# Side-chain swaps in a nanobody against a Clostridium phage head closure protein

The starting design was a 115-residue nanobody (VHH), modelled with all three CDR loops against a surface made mostly of β-strands on a phage head closure protein from Clostridium. The structures and binding outcomes here were all predicted in silico, with a model rating each interface, and none was measured.

Target sequence, possibly one domain of the protein: MKYEIGQFRTTIHIFKKKMITNSMGIQVAKYEKIYSIKAGLITSSIREKEVTLANSNKELTLIKLACRNKEDVTDKDYIFFNDKAYNIRNIQREFNNPCMELLCEEVVE

Starting nanobody: QLQLVESGGGLVQAGGSMRLSCAASRNIDFYEMGWHRQAPGKQRELVAKIDNGDIDYADSVKGRFTISRDNTKNTVYLQMNSLKVEDTAVYYCAALHQLAGKEYWGQGTQVTVSS

Here is the predicted structure of the unmutated complex.
């Protein structure tokens, strides 16, 4: 994958879900923003997905993003972009490529 | 839109106890939840907040008030013990979406502490 300098114009935010121990000794989840970076939106599409707990089908946005490689970003992290949270479904990194591609699916909230 | 509904307020004598509830209309896993209060003629102030990792209390309520959350019921509680007349206020539930940074507020519930 090769990208030109002006392609990354959209700000995305990357969050880690971290399990921490609160003051009562209980493990709880915390969401920490680890990056705010420029990304290029490569594709955007709508996917119909059955939401079993809601007993309905929902249309979810699927996006592919390109941005500078961040080695500590994993497929357990979250993307926040355009007022929506996304799961990272897949990260594509190539040898000698300074960028990564993120395949992201909108989180059902 | 997240909707927040407070309940449990009312009249109580000084030294008494009361529990407030805040029911959220959907999952609160991404939210920092909190209680604020506004006494007549005063500015709204933070009472307690709870995110997934930390609990914080105003100094005026430490040791007397306890915030807790039940994510399976999408509900946040404020247990208020050893109530004082100074605790008289409208109590508001608030939620802060940790990814979006948006705030949501309930309608408030009146707590009146009589001497």
């Amino acid at each position: 994958m090769k990208y030109e300098i002006g392609q990354f114009r959209t700000t995305i935010h990357i969050f880690k879900k971290k399990m921490i121990t609160n003051s009562m000794g209980i493990q709880v989840a915390k969401y920490e923003k680890i990056y705010s970076i420029k990304a290029g939106l490569i594709t955007s599409s709508i996917r119909e997905k059955e939401v079993t707990l809601a007993n309905s089908n929902k249309e979810l946005t699927l996006i592919k993003l390109a941005c500078r490689n961040k080695e500590d970003v994993t497929d357990k992290d979250y993307i926040f972009f355009n007022d929506k949270a996304y799961n990272i479904r897949n990260i594509q990194r190539e040898f000698n490529n300074p960028c990564m591609e993120l395949l992201c699916e909108e989180v059902v909230e | 839109q997240l909707q927040l509904v407070e309940s449990g307020g009312g009249l109580v004598q000084a030294g008494g106890s009361m529990r407030l509830s805040c029911a959220a209309s959907r999952n609160i896993d991404f939210y920092e939840m909190g209680w604020h209060r506004q006494a007549p003629g005063k500015q709204r102030e933070l009472v307690a907040k709870i995110d997934n990792g930390d609990i914080d209390y105003a100094d005026s309520v430490k040791g007397r008030f306890t915030i807790s959350r039940d994510n399976t019921k999408n509900t946040v509680y404020l247990q208020m013990n050893s109530l004082k007349v100074e605790d008289t206020a409208v109590y508001y539930c608030a939620a802060l979406h940790q990814l979006a940074g948006k705030e949501y507020w309930g309608q408030g519930t009146q707590v009146t502490v009589s001497s």

Numbering runs sequentially along each chain and follows no antibody scheme. In the binder's CDR1, F30 lay against target Y31, Y78, V107 and E109, while R26 formed a salt bridge with that same glutamate. In CDR2, N52 rested on target V28 and A29, and D54 paired with target K30. CDR3 set L99 against target F15, Y31 and F80, and A100 against target F80. It also supplied a hydrogen bond from H97 to target E109 and a salt bridge from K102 to target D83.

Each step was made on the best design so far and compared with it, and a swap was carried forward only if it ranked better.

## CDR3 along target E109, F80 and Y31

The first step, H97W, replaced the histidine that hydrogen-bonded to target E109. The variant ranked worse than the start. It could not be placed on the target with confidence, so its new contacts were unknown. Tryptophan can also donate a hydrogen bond, but its larger ring system may not have fitted where the imidazole did.

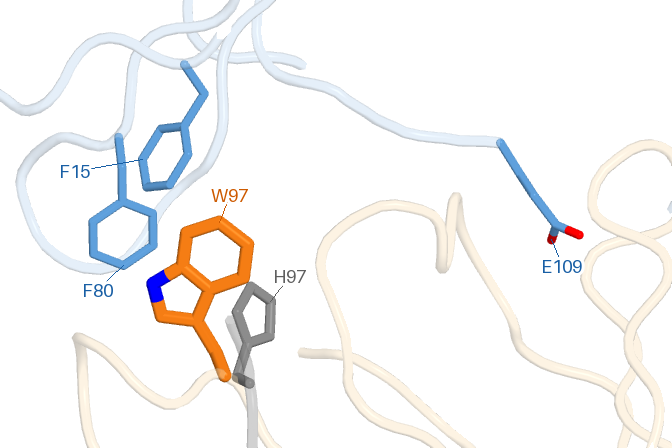
H97W beside target F15, F80 and E109, with the old side chain in gray, the new one in orange and target residues in blue. The close-ups each come from a single predicted structure, whose polar contacts are dashed; a bond that most other predictions lack is treated as absent in the text.

Next, A100L enlarged the small side chain that touched target F80. Predicted affinity was lower, and no reliable binding geometry emerged. Leucine generally pairs well with an aromatic ring, but only if there is room, and alanine's methyl group may already have filled the gap.

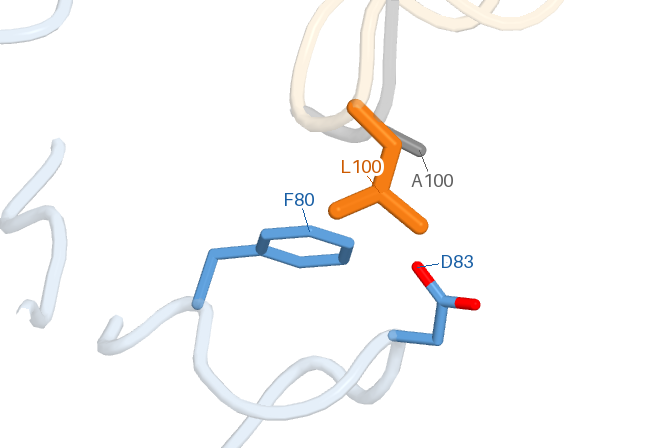
A100L laid onto the earlier design's pose, with target F80 and D83.

Q98Y put an aromatic ring in place of a glutamine that only grazed target F15, K30 and Y31. The modelled interface deteriorated, leaving the binder's position uncertain. Light contact does not always mean spare space, and a rigid ring may have been harder to accommodate than a flexible amide.

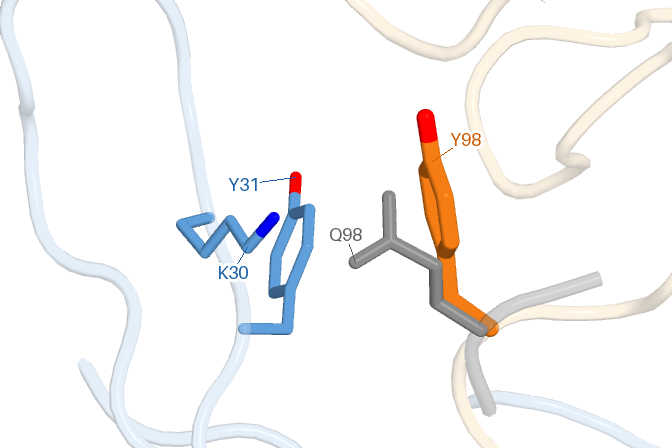
Q98Y with target K30 and Y31.

H97R returned to the hydrogen-bonding partner of target E109, this time with a positive charge. It ranked worse, and the model settled on no convincing arrangement. Arginine complements glutamate in principle, but both it and tryptophan are larger than histidine, which suggests that size or geometry mattered more here than charge.

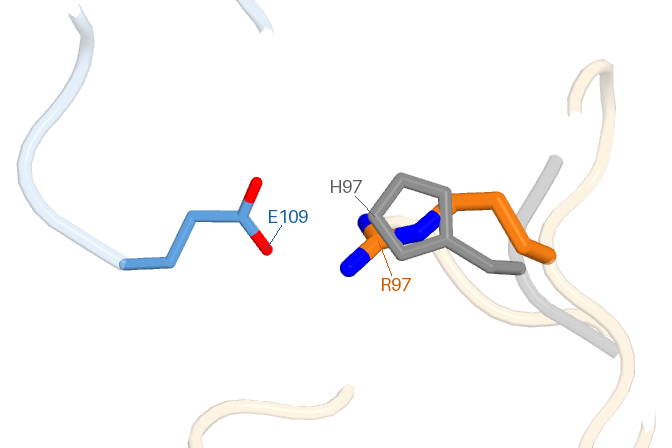
H97R overlaid on the earlier design's pose, with target E109.

## CDR2 and CDR3 around the strand carrying target K30 and Y31

In CDR2, D51Q exchanged an aspartate at the edge of contact with target K30 for a longer, neutral residue. Predicted affinity was about the same, so the swap was not kept. Q51 did pack against the lysine, but that closer contact may have been offset by the loss of a negative charge near it.

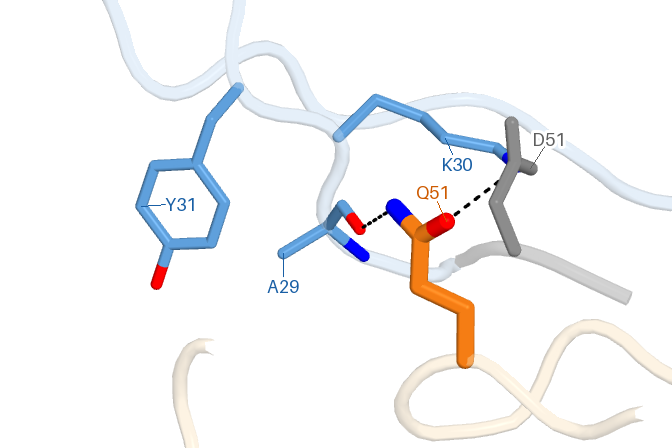
D51Q with target A29, K30 and Y31.

L99Y changed the CDR3 leucine that sat among target F15, Y31 and F80. This variant ranked worse and gave no trustworthy picture of the complex. The aromatic cluster probably suited a compact, fully nonpolar side chain, whereas tyrosine brought a longer, flatter shape and a hydroxyl needing a partner.

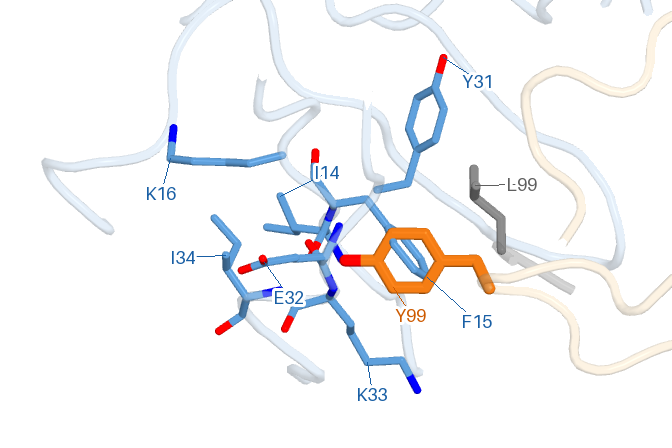
L99Y laid onto the earlier design's pose, with target residues including F15, K16, Y31 and K33.

G53F added a phenyl side chain where a CDR2 glycine brushed target I20, N22, V28 and A29. Predicted affinity fell, and the starting nanobody remained the best design so far. The variant's placement was too uncertain to interpret. The ring may have crowded the target, or the turn may have needed backbone angles that glycine adopts most easily.

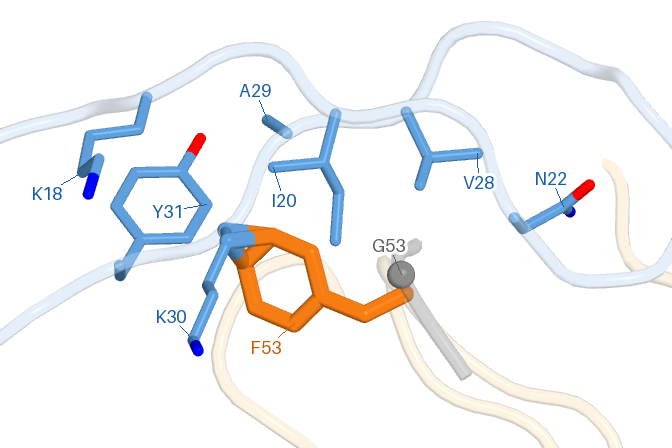
G53F with target residues including I20, N22, V28 and A29.

## The base of CDR3

E103T replaced a binder glutamate that had no consistent contact with the target. The modelled interface improved, and this variant became the best design so far. T103 made no lasting contact either, although the binder's framework residue T66 now packed on target M24. Local contacts did not explain the gain. Removing a charge or adding a β-branched residue may have adjusted the loop and the way the nanobody sat.

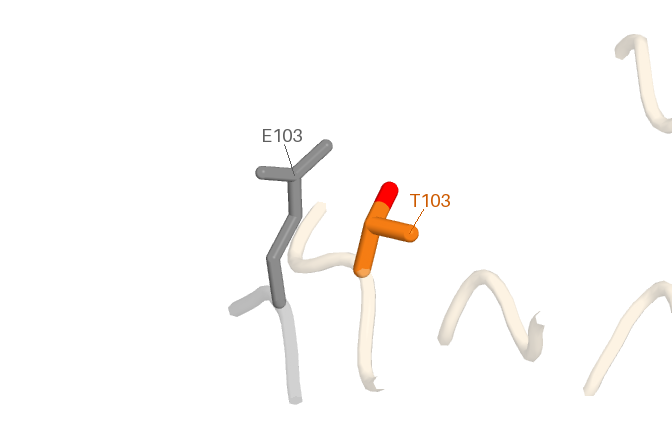
E103T, with no target residue close enough to be drawn.

## CDR1 and CDR3 on the aromatic patch

With E103T in place, F30R swapped out the phenylalanine lying on target Y31, Y78, A85, V107 and E109. Predicted affinity was far lower, and the complex could not be modelled reliably. Arginine might have paired with target E109, but the rest of this patch is largely hydrophobic and probably made a poor home for a charge.

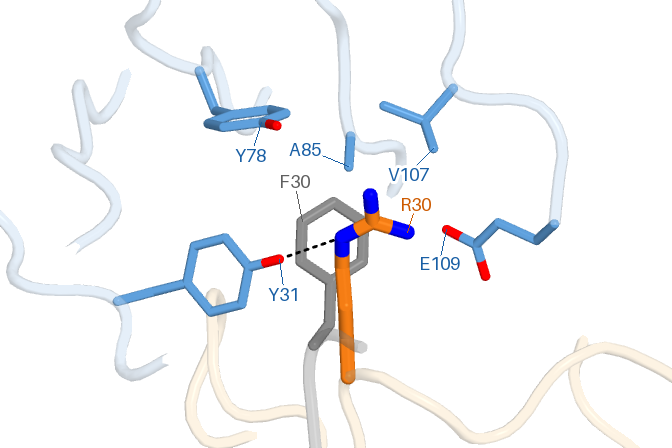
F30R with target Y31, Y78, A85, V107 and E109.

A100L was then tried on the E103T background, where the alanine still rested on target F80. It ranked far worse than the best design so far, again without a dependable placement. Seeing the same direction on two backgrounds strengthened the inference that this position had little room.

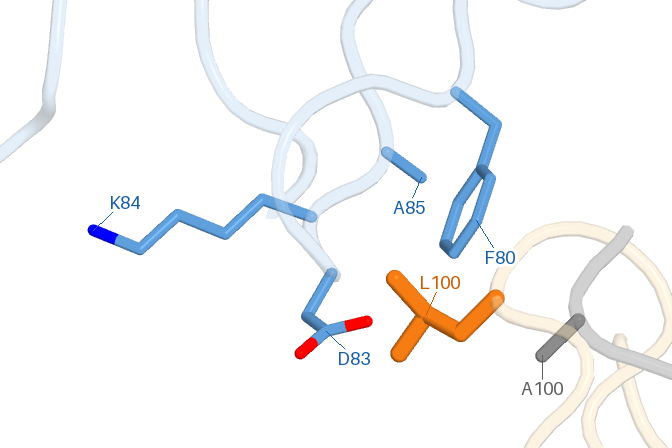
A100L with target F80, D83, K84 and A85.

F30V kept binder position 30 nonpolar but shortened the side chain that spanned target Y31, Y78, A85, V107 and E109. The modelled interface deteriorated sharply, and no clear binding mode remained. Valine branches close to the backbone and may have been too short to reach into the patch, so hydrophobicity alone seemed insufficient.

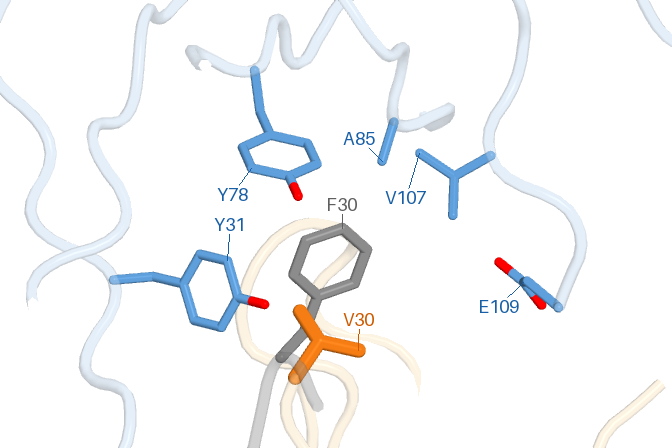
F30V against target Y31, Y78, A85, V107 and E109.

Next door, D29W replaced an aspartate in faint contact with target A29 and Y31. The result was a large drop in predicted affinity, with no contacts that could be trusted. The indole may have crowded target Y31, or losing the aspartate may have altered the loop that presented binder F30.

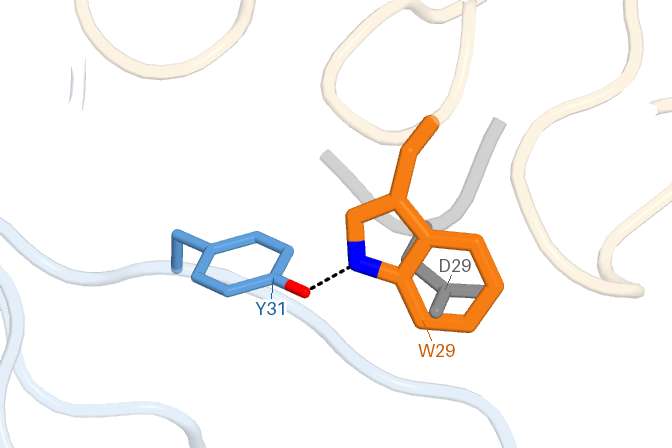
D29W beside target Y31.

## The CDR2 turn near target V28 and K30

N52G removed an asparagine side chain that had packed on target V28 and A29 at the start but, in the best design so far, only skimmed target K30. The variant ranked better, and N52G was carried forward with E103T. G52 lightly touched target I20, N22, V28 and K30, while the contact between binder T66 and target M24 disappeared. With no firm new contact to account for the gain, one plausible reading is that glycine let the turn settle more comfortably against the strands.

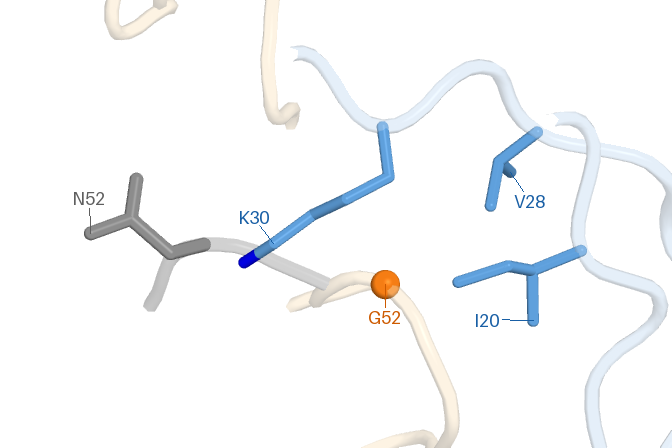
N52G with the old binder laid onto the new pose, showing target I20, V28 and K30.

## The side chains flanking target Y31

F30L substituted an aliphatic side chain for the ring that still covered target Y31, Y78, A85, V107 and E109. The ranking was essentially unchanged, so phenylalanine stayed. L30 packed only on target Y31 and E109. Leucine reaches farther than valine and may have preserved the part of the contact that mattered most, although the two were tested on different backgrounds.

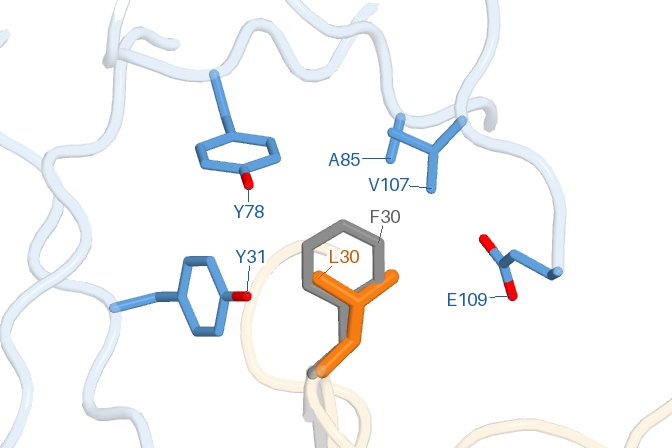
F30L with target Y31, Y78, A85, V107 and E109.

L99D put a carboxylate where leucine met target F15, Y31 and F80. Predicted affinity was much lower, and the model could not confidently seat the binder. Burying a charge among those rings would probably cost hydration with little in return. Together with L99Y, this pointed to a need for a medium-sized nonpolar residue.

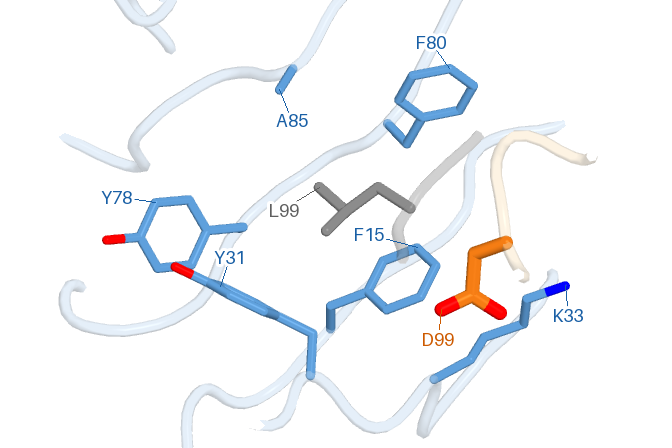
L99D laid onto the earlier design's pose, with target residues including F15, Y31 and F80.

F30Y added just a hydroxyl to the ring packed against target Y31, Y78, A85, V107 and E109. The variant ranked far worse, and its orientation on the target was unresolved. The hydroxyl may have clashed or been buried without a hydrogen-bonding partner. Taken together, the swaps at binder position 30 suggested a site that needed enough nonpolar reach and did not tolerate a polar tip.

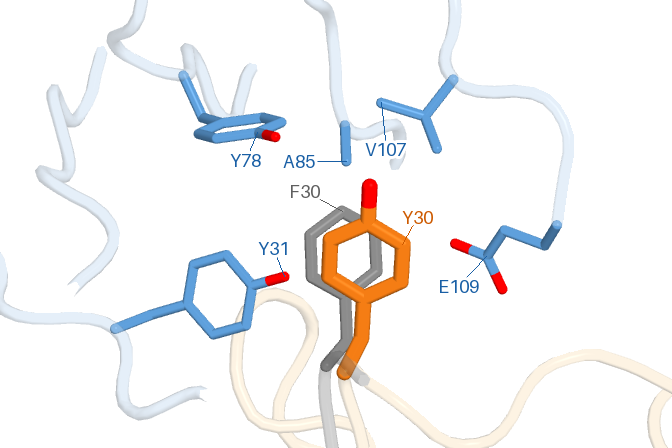
F30Y beside target Y31, Y78, A85, V107 and E109.

## CDR1 opposite target K30

E32N replaced a binder glutamate, then in a salt bridge with target K30, with a shorter neutral amide. Predicted affinity was higher, and the swap was kept. N32 had no persistent contact with the target, so its own contacts did not explain the improvement. Salt bridges can contribute little once desolvation is paid for, and giving this one up may have let neighbouring loops sit better.

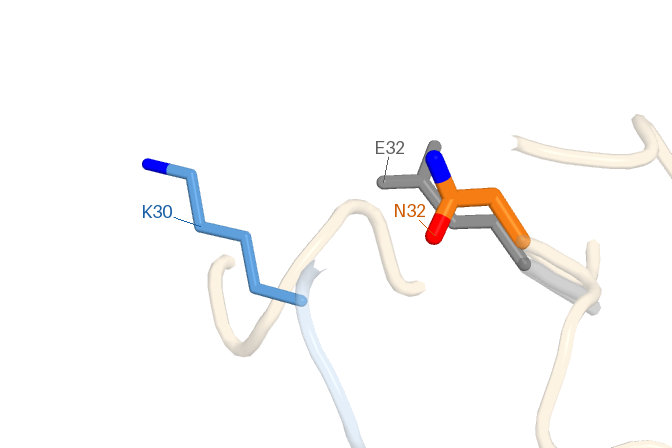
E32N with target K30.

## The whole interface

The best design overall was E32N+N52G+E103T, which ranked far better than the start. Its predicted interface was of moderate confidence.

Final nanobody: QLQLVESGGGLVQAGGSMRLSCAASRNIDFYNMGWHRQAPGKQRELVAKIDGGDIDYADSVKGRFTISRDNTKNTVYLQMNSLKVEDTAVYYCAALHQLAGKTYWGQGTQVTVSS

Binder F30 lay on target Y31, Y78, A85, V107 and E109, L99 on target F15, Y31 and F80, and A100 on target F80. Around this core, binder D29 formed a salt bridge with target K17 and a hydrogen bond to target Y31, while R26 packed on target E109. Binder Q98 hydrogen-bonded to the backbone of target A29 and Y31 and also leaned on that tyrosine.

Farther out, binder I55 touched target N22 and M24. The framework contributed too, with T66 back on target M24, R69 against target V28, and N71 hydrogen-bonded to the backbone of target Q27.

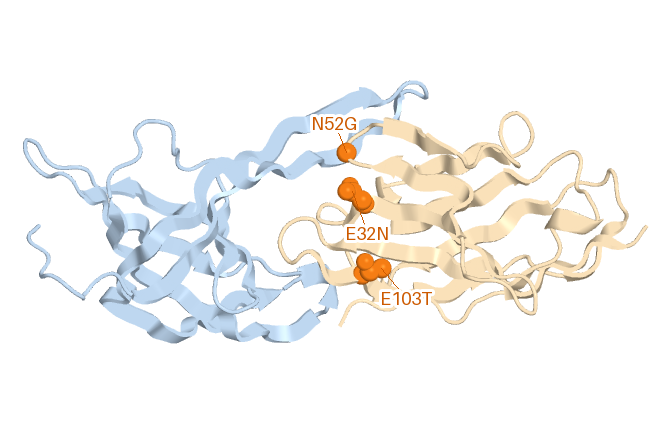
The whole final complex, with the target in pale blue, the binder in pale orange and the side chains that differ from the start as orange spheres.

## What this target wants from a binder

The predictions favored a closely fitted nonpolar core on the aromatic surface formed by target F15, Y31, Y78 and F80. On the binder, that meant phenylalanine or leucine at position 30, leucine at 99 and a small alanine at 100. They also favored keeping D29 and Q98, which made polar contacts in the final model, along with H97 and G53. The swaps to avoid were added bulk at 29, 53 and 97 through 100, a charge or hydroxyl at 30 or 99, and a side chain as short as valine at 30.

The predicted gains came from outside that core, with glycine at binder position 52 and smaller, neutral polar residues replacing the glutamates at 32 and 103. None of these made a firm contact of its own. For this target, the predictions favored preserving the hydrophobic fit and trimming selected side chains around it.